Sequence variants of a minibinder against a CopY family transcriptional regulator

The binder covered a largely helical surface near the C terminus of a CopY family transcriptional regulator. This surface combined a leucine-rich hydrophobic patch with charged side chains and an adjoining proline-containing loop. All structures and binding effects were computed rather than measured, and may be mistaken.

Target sequence: MDSDTRGPGSGRRRANGEREAEILATLQEAGRALTPGEVVEQLGDELTYSSVVTILSRMHAKKLLTRSQRGRAYAYTPVADEPGLAARRMQGVLDERPDREAVLMRFVDGLSDADEELLRQLLGPDPSRG

Starting binder sequence: SQNWILQIMAILALKLINRTDDVKIQKAWFEKLLPAVSANATPEDAARYRKILDEALASPSPEEIKALAKKMVKQYFKDAAAQ

Predicted complex (target, then binder):
């Protein structure tokens, strides 16, 4: 257990979404597929090799990354469809939460008027506007 | 079935029902809530949602209609989590 090094506090470690976003940015900036060792090198002291392997495997399972065998390791790259990637990341955040309803209520409550109108159109014609 | 769009639609319909005391408008939004919650529902769950809608359509009370809409959305999320 990595309990007292230089990171933010305890089991109270950074949320998985925060670490996934950091790794995704690293992969995007690389412009090529990276192995877990290469990702660790880009992130410096922030994450262990075993943590990076676990996170990359999880991100691949969520379809955020593609991978190919490079020697004895996988090399990972973000999926090429930028809007699809963004949509999958949003879905992944929801799927990791046990409180999905509460999260979505906050999301809807926080919409701008313009964004709310865009989503309202999915419900069909507005009955209040006869 | 990545249903987060349907879940957002259900929550938005609930919000729109809560935004007004006009019973006619509330009932119209409630009728749009039903297909959102029923799209991937079992027949038993869909029948339960239909019953709640029918109760709301019979109500003259804006506050009762709001409570029934909340009841339907809460039950929908329970049912979705159980799958």
């Amino acid at each position: 257990m990595d309990s007292d090094t230089r990171g933010p506090g305890s089991g109270r470690r950074r949320a998985n979404g925060e670490r996934e976003a950091e790794i995704l940015a690293t992969l995007q900036e690389a412009g090529r597929a990276l192995t877990p060792g290469e990702v660790v090198e880009q992130l410096g002291d922030e994450l262990t090799y075993s943590s990076v392997v676990t996170i990359l495997s999880r991100m691949h399972a969520k379809k955020l990354l593609t991978r190919s065998q490079r020697g004895r390791a996988y090399a990972y790259t973000p999926v090429a469809d930028e809007p699809g990637l963004a949509a999958r990341r949003m879905q992944g955040v929801l799927d990791e939460r046990p409180d999905r309803e509460a999260v979505l209520m906050r999301f809807v409550d926080g919409l701008s008027d313009a964004d709310e109108e865009l989503l309202r159109q999915l419900l069909g014609p507005d009955p209040s506007r006869g | 079935s990545q249903n987060w769009i349907l879940q957002i639609m259900a929550i938005l319909a609930l919000k729109l029902i809560n935004r007004t005391d006009d019973v006619k408008i509330q009932k119209a939004w409630f009728e749009k809530l039903l297909p959102a919650v029923s799209a991937n529902a079992t027949p038993e769950d869909a029948a339960r949602y239909r019953k709640i809608l029918d109760e709301a359509l019979a109500s003259p009370s804006p506050e009762e209609i709001k409570a029934l809409a909340k009841k339907m959305v809460k039950q929908y999320f329970k049912d979705a989590a159980a799958q």

In the 83-residue starting binder, helix 1 lay across target Leu94, Leu104, Phe107, Leu119 and Leu123 and reached the charged Arg100 and Glu116. Helix 2 met the target loop around Pro127, and helix 4 met target Glu101. Each mutant was compared with the parent sequence, meaning the best design at that point.

1. With K15N in the binder, affinity for the target was predicted to hold steady. Lys15 in helix 1 had formed a salt bridge with target Glu116, whereas the shorter, neutral Asn15 only grazed target Val108 and Asp109. Binder Ile8 also gained packing against Val108. The bridge appeared dispensable, perhaps because binder Arg19 also paired with Glu116. The edit was not kept.

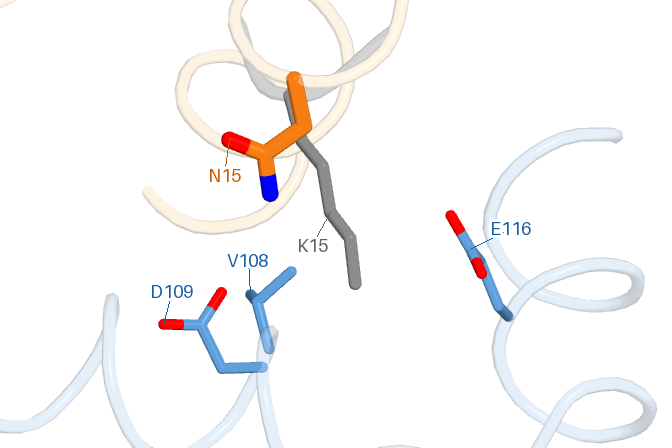
K15N is shown with the old side chain in gray, the new one in orange, and target Val108, Asp109 and Glu116 in blue. In every panel, a dashed line is a polar contact in that particular model; some don't hold up in repeat predictions, and the text doesn't count them.

2. For the I8F and K15Y mutant, predicted affinity was lower than for the parent sequence. Binder Ile8 had rested against target Leu104 and Phe107, and Lys15 had paired with target Glu116. The mutant could not be placed reliably. Since position 15 had tolerated asparagine, crowding by the larger Phe8 was a plausible cause, although Tyr15 could also have interfered. Both edits were dropped.

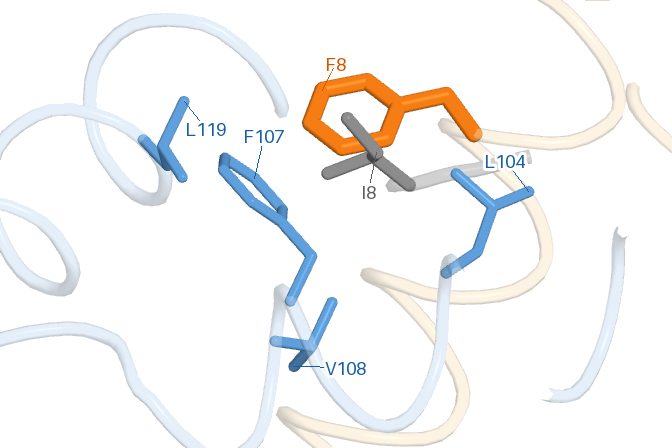
I8F is shown beside target Leu104, Phe107, Val108 and Leu119.

3. I8Q with L12I was likely a setback for computed affinity, and neither was retained. In helix 1, Ile8 had contacted target Leu104 and Phe107, while Leu12 lay among target Glu116, Leu119, Arg120 and Leu123. No dependable binding geometry emerged. A polar amide may have suited the hydrophobic patch poorly, and β-branched isoleucine may have failed to reproduce the fit of leucine.

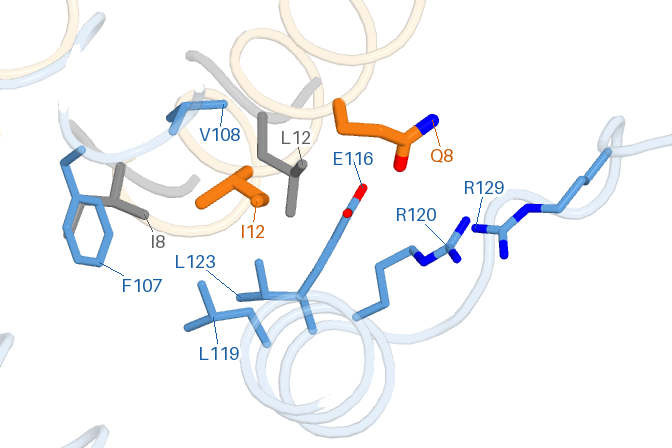
L12I and I8Q are shown with target residues including Phe107, Val108, Leu119 and Leu123.

4. The W29N mutant seemingly had lower modelled affinity than the parent sequence and was set aside. Trp29 in helix 2 had spanned target Arg120, Leu123, Asp126 and Pro127, where the target's helix gave way to the loop. The mutant's placement was uncertain, but a small polar side chain probably could not replace the broad face of the indole ring.

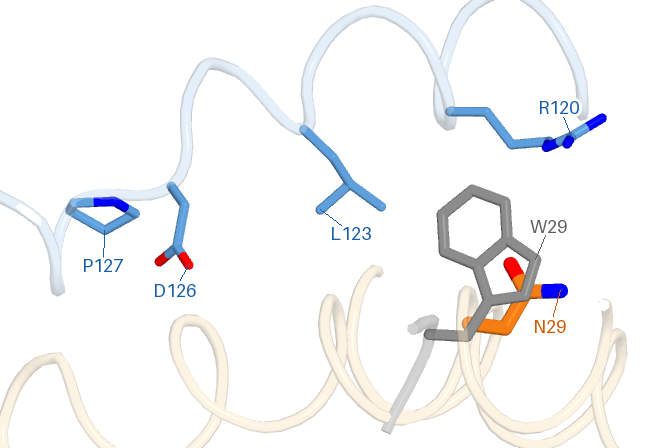
W29N is shown with target Arg120, Leu123, Asp126 and Pro127.

5. Q7E seemed to enhance predicted affinity. Gln7 in helix 1 had hydrogen-bonded to target Arg100. Glu7 formed a salt bridge with the same arginine and still lay against target Leu104. Glutamate is nearly the same size as glutamine, so it presumably added charge attraction without disturbing the fit. Q7E entered the parent sequence.

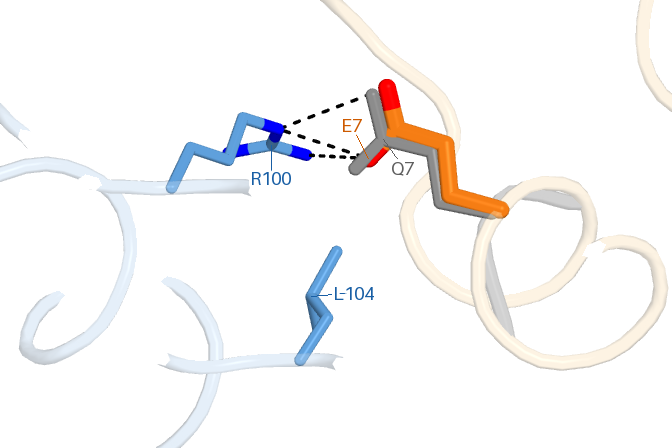
Q7E is shown beside target Arg100 and Leu104.

6. Compared with the parent sequence, the binder carrying K32I and F77N showed a large loss of predicted affinity. Lys32 in helix 2 had contacted target Leu123 and hydrogen-bonded to its backbone, and Phe77 in helix 4 had covered target Glu101 and Leu104. Isoleucine's side chain cannot donate that bond, and asparagine offers little nonpolar surface. Either might have mattered, but no reliable complex was obtained. Both edits were discarded.

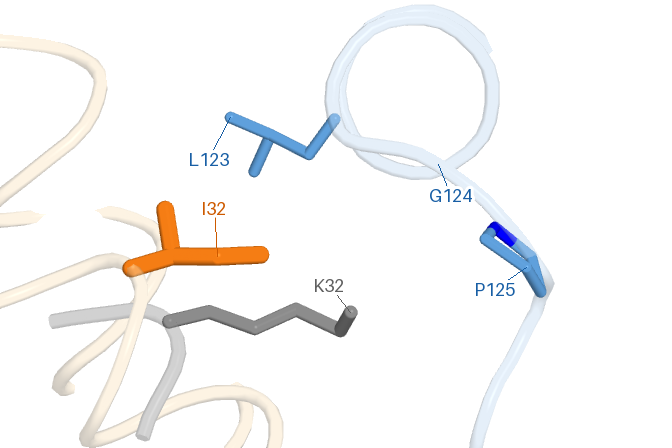
K32I is shown with target Leu123, Gly124 and Pro125.

7. When the binder carried E7Y and W29K, its affinity was expected to fall sharply. These edits removed the charge that paired with target Arg100 and the ring that lay across target Arg120, Leu123 and the loop. Lys29 may also have been repelled by Arg120, although the mutant's binding mode remained unresolved. The parent sequence was unchanged.

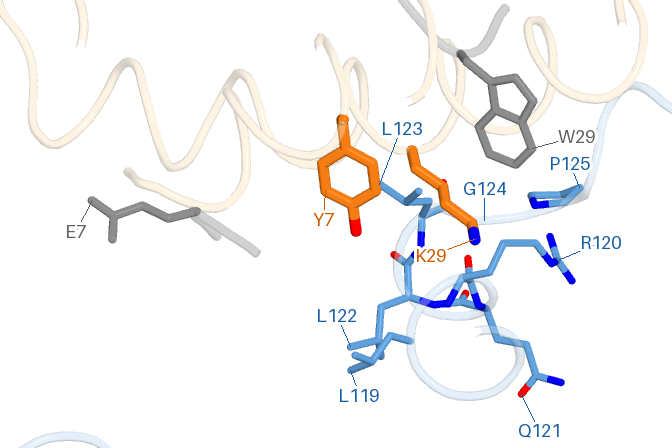
W29K and E7Y are overlaid on the earlier design's pose, with target Leu119 through Pro125 drawn.

8. For the I11M and L12D mutant, computed affinity was far below that of the parent sequence. In helix 1, Ile11 had contacted target Leu104, Met105 and Val108, and the neighbors of Leu12 had included target Glu116, Leu119 and Leu123. The mutant had no trustworthy placement. Burying aspartate among leucines and near a glutamate was probably costly, but its effect was not separated from that of Met11. Neither edit was kept.

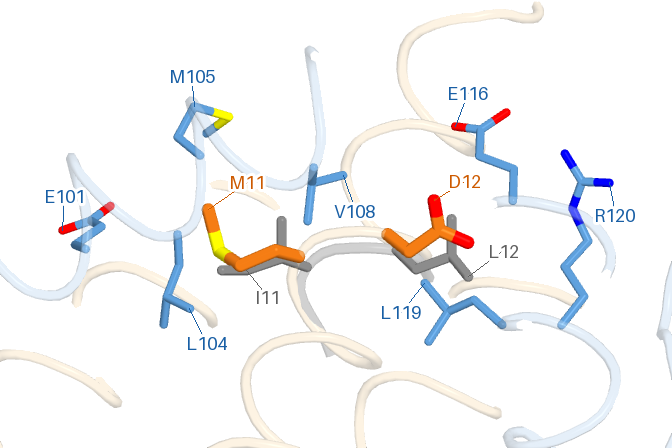
L12D and I11M are shown with target residues including Leu104, Met105, Val108, Glu116 and Leu119.

9. M9L was likely an improvement in predicted binding. Met9 in helix 1 had touched target Leu122 and Leu123, and Leu9 kept both contacts while also reaching target Leu119. The branched, less flexible leucine may have nested more readily in this cluster of leucines. M9L was carried forward.

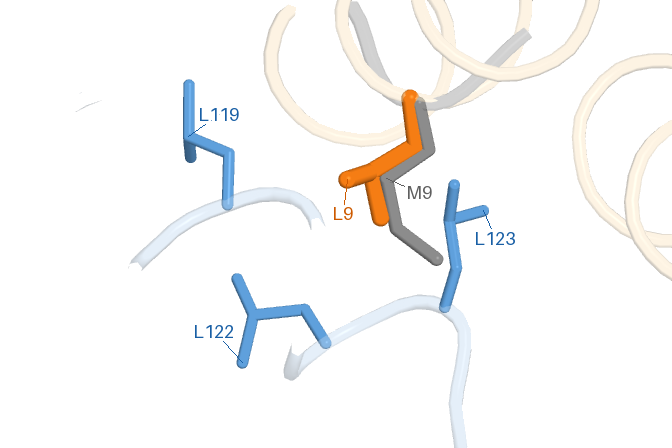
M9L is shown among target Leu119, Leu122 and Leu123.

10. The modelled affinity of the L16M mutant was seemingly about the same as that of the parent sequence. Leu16 in helix 1 had only brushed target Arg120 and Leu123. Met16 settled against Arg120, and binder Lys32 gained a hydrogen bond to the backbone of target Pro125 and contact with Pro127. These additions brought no evident benefit, and Leu16 stayed.

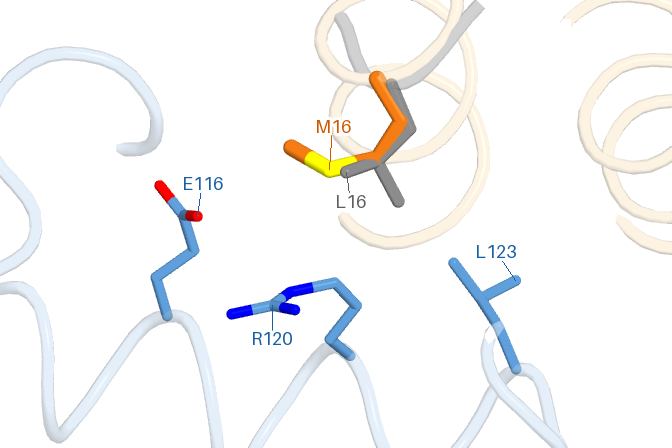
L16M is shown with target Glu116, Arg120 and Leu123.

11. A13K seemed to diminish predicted affinity greatly and was rejected. Both Ala13 and Lys13 in helix 1 contacted target Leu123, but packing was lost elsewhere: binder Glu7, Trp29 and Lys32 no longer rested against target Arg100, Arg120 and Leu123, respectively. A long, charged side chain in a space suited to a methyl group may have unsettled the wider interface.

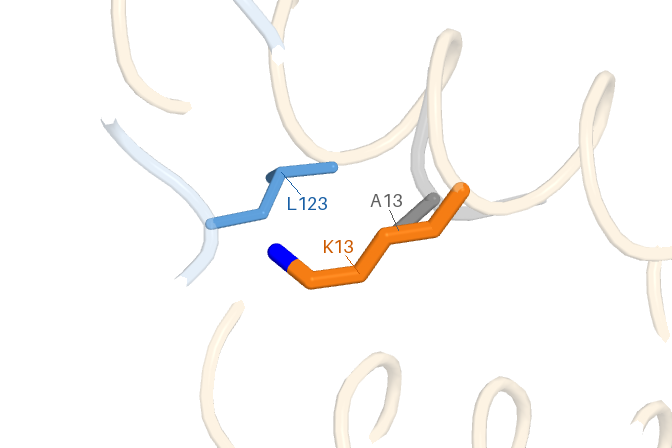
A13K is shown beside target Leu123.

12. Relative to the parent sequence, the binder carrying Q2L and L16T showed a large drop in computed affinity. Gln2, in the N-terminal loop, had grazed target Gln91, while Leu2 made no consistent contact. Thr16 hydrogen-bonded to target Arg120 and binder Lys32 gained contacts with the target loop, but binder Leu12 lost its packing against Arg120 and Leu123. That loss may have outweighed the new bonds, though neither edit was tested alone. Both were dropped.

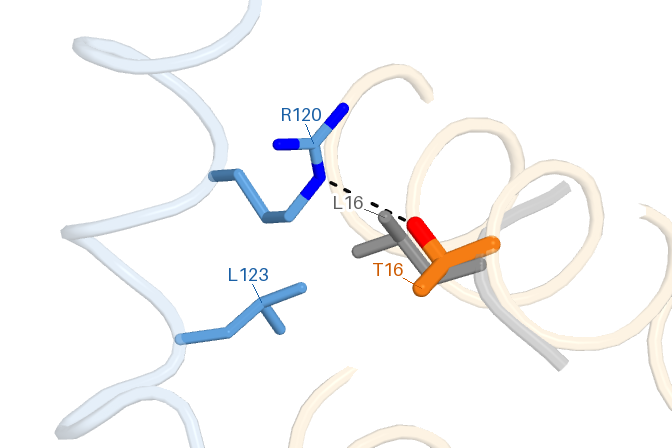
L16T is shown with target Arg120 and Leu123.

13. With W4M and A36V in the binder, affinity was predicted to rise. Trp4 in helix 1 had contacted target Met90, Gln91 and Leu94, and Met4 kept the latter two. In helix 2, Val36 lightly touched target Leu123, whereas Ala36 had made no lasting contact. Binder Lys32 also gained a hydrogen bond to the backbone of target Pro125. A more adaptable Met4 or a bulkier Val36 could have helped, and both joined the parent sequence.

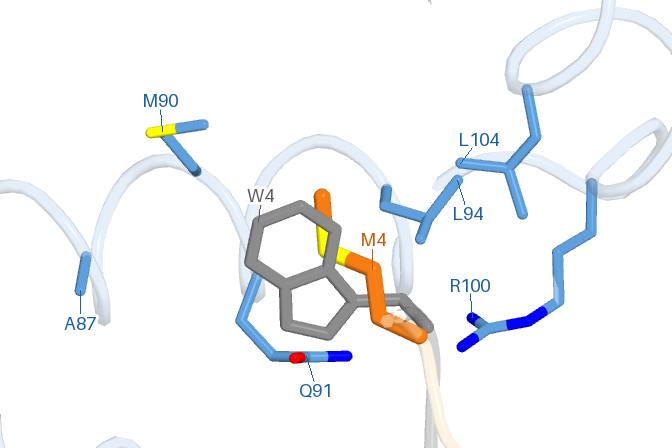
W4M is shown with target residues including Met90, Gln91, Leu94 and Leu104.

14. For the I5L and L16F mutant, predicted affinity exceeded that of the parent sequence. In helix 1, Ile5 had rested on target Leu122, whereas Leu5 only skimmed Leu119 and Leu122. Binder Leu16 had lain against target Arg120, and Phe16 extended this contact to Glu116 and Leu123. Binder Lys32 gained a hydrogen bond to the Leu123 backbone. The ring's wider coverage was a plausible explanation, but I5L could also have contributed. Both edits were carried forward.

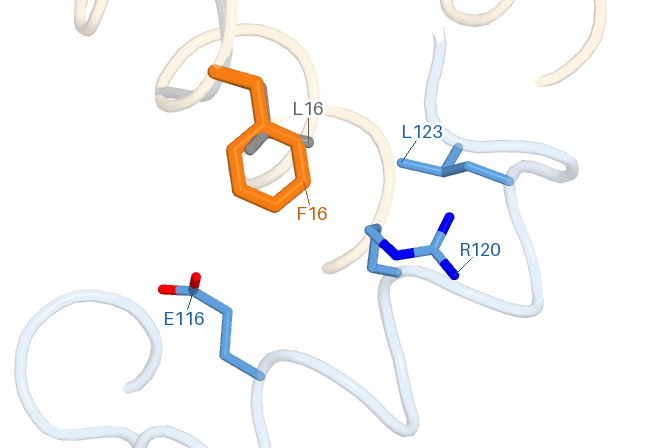
L16F is shown beside target Glu116, Arg120 and Leu123.

15. F77R was likely a setback for modelled binding. Phe77 in helix 4 had contacted target Glu101 and Leu104. Arg77 formed a salt bridge with Glu101 but gave up Leu104. Binder Met4 also lost contact with Leu104, and Lys32 lost its bond to the backbone of target Leu123. Nonpolar coverage apparently mattered more than another partner for Glu101, which already paired with binder Lys74. Phe77 was retained.

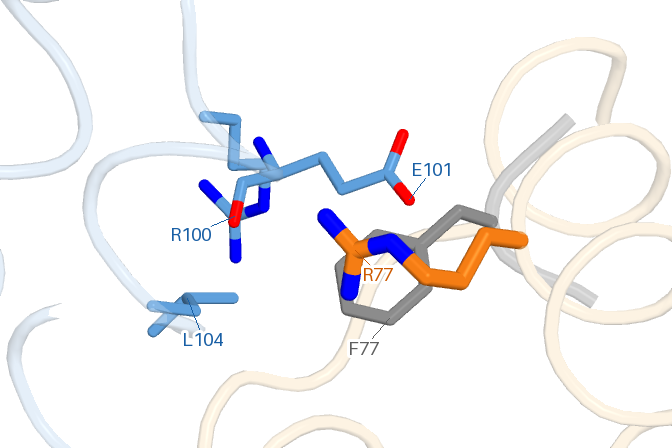
F77R is shown with target Arg100, Glu101 and Leu104.

16. The M4W mutant seemingly had lower predicted affinity than the parent sequence. Binder Met4 had contacted target Gln91, Leu94 and Leu104. The restored tryptophan regained target Met90 and hydrogen-bonded to Gln91, but did not reach Leu104. This single edit isolated a preference for methionine in this background, perhaps because its flexible chain could reach into the hydrophobic patch. Met4 stayed.

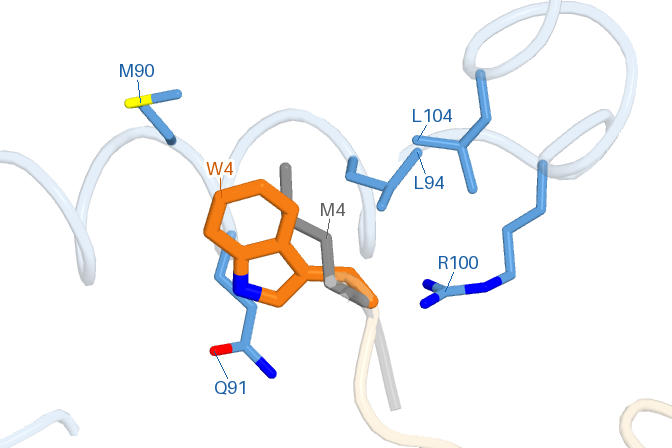
M4W is shown with target Met90, Gln91, Leu94, Arg100 and Leu104.

The best design overall was mutant 14, which carried W4M, I5L, Q7E, M9L, L16F and A36V. It was predicted to bind far better than the starting binder, and its interface was modelled with confidence.

Final binder sequence: SQNMLLEILAILALKFINRTDDVKIQKAWFEKLLPVVSANATPEDAARYRKILDEALASPSPEEIKALAKKMVKQYFKDAAAQ

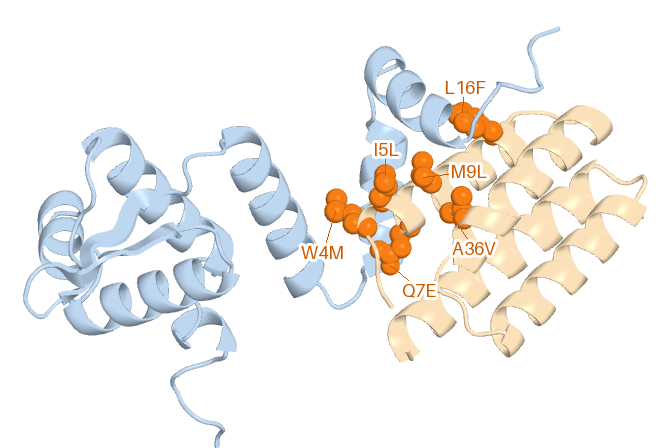
The final complex is shown with the target in pale blue, the binder in pale orange, and side chains that differ from the start as orange spheres.

The predictions favored a closely fitted hydrophobic face on binder helix 1. Met4, Ile8 and Ile11 surrounded target Leu104, joined by Phe77 from helix 4. Binder Leu9, Leu12 and a small residue at position 13 suited the patch formed by target Leu119, Leu122 and Leu123. An aromatic Phe16 was favored together with Leu5, while the contribution of Val36 was never isolated. In helix 2, the favored designs kept the broad ring of Trp29 against the target loop and Lys32 as a donor to the target backbone. Among the charged contacts, an acidic residue at binder position 7 opposite target Arg100 was preferred, whereas the bridge from Lys15 to target Glu116 appeared optional. The predictions disfavored lysine at binder position 13, polar replacements for Trp29 or Phe77, tryptophan at position 4, and the paired edits that altered Ile8 or Leu12 or introduced Thr16. New polar contacts did not help when they came at the expense of packing against target Leu104 or Leu123.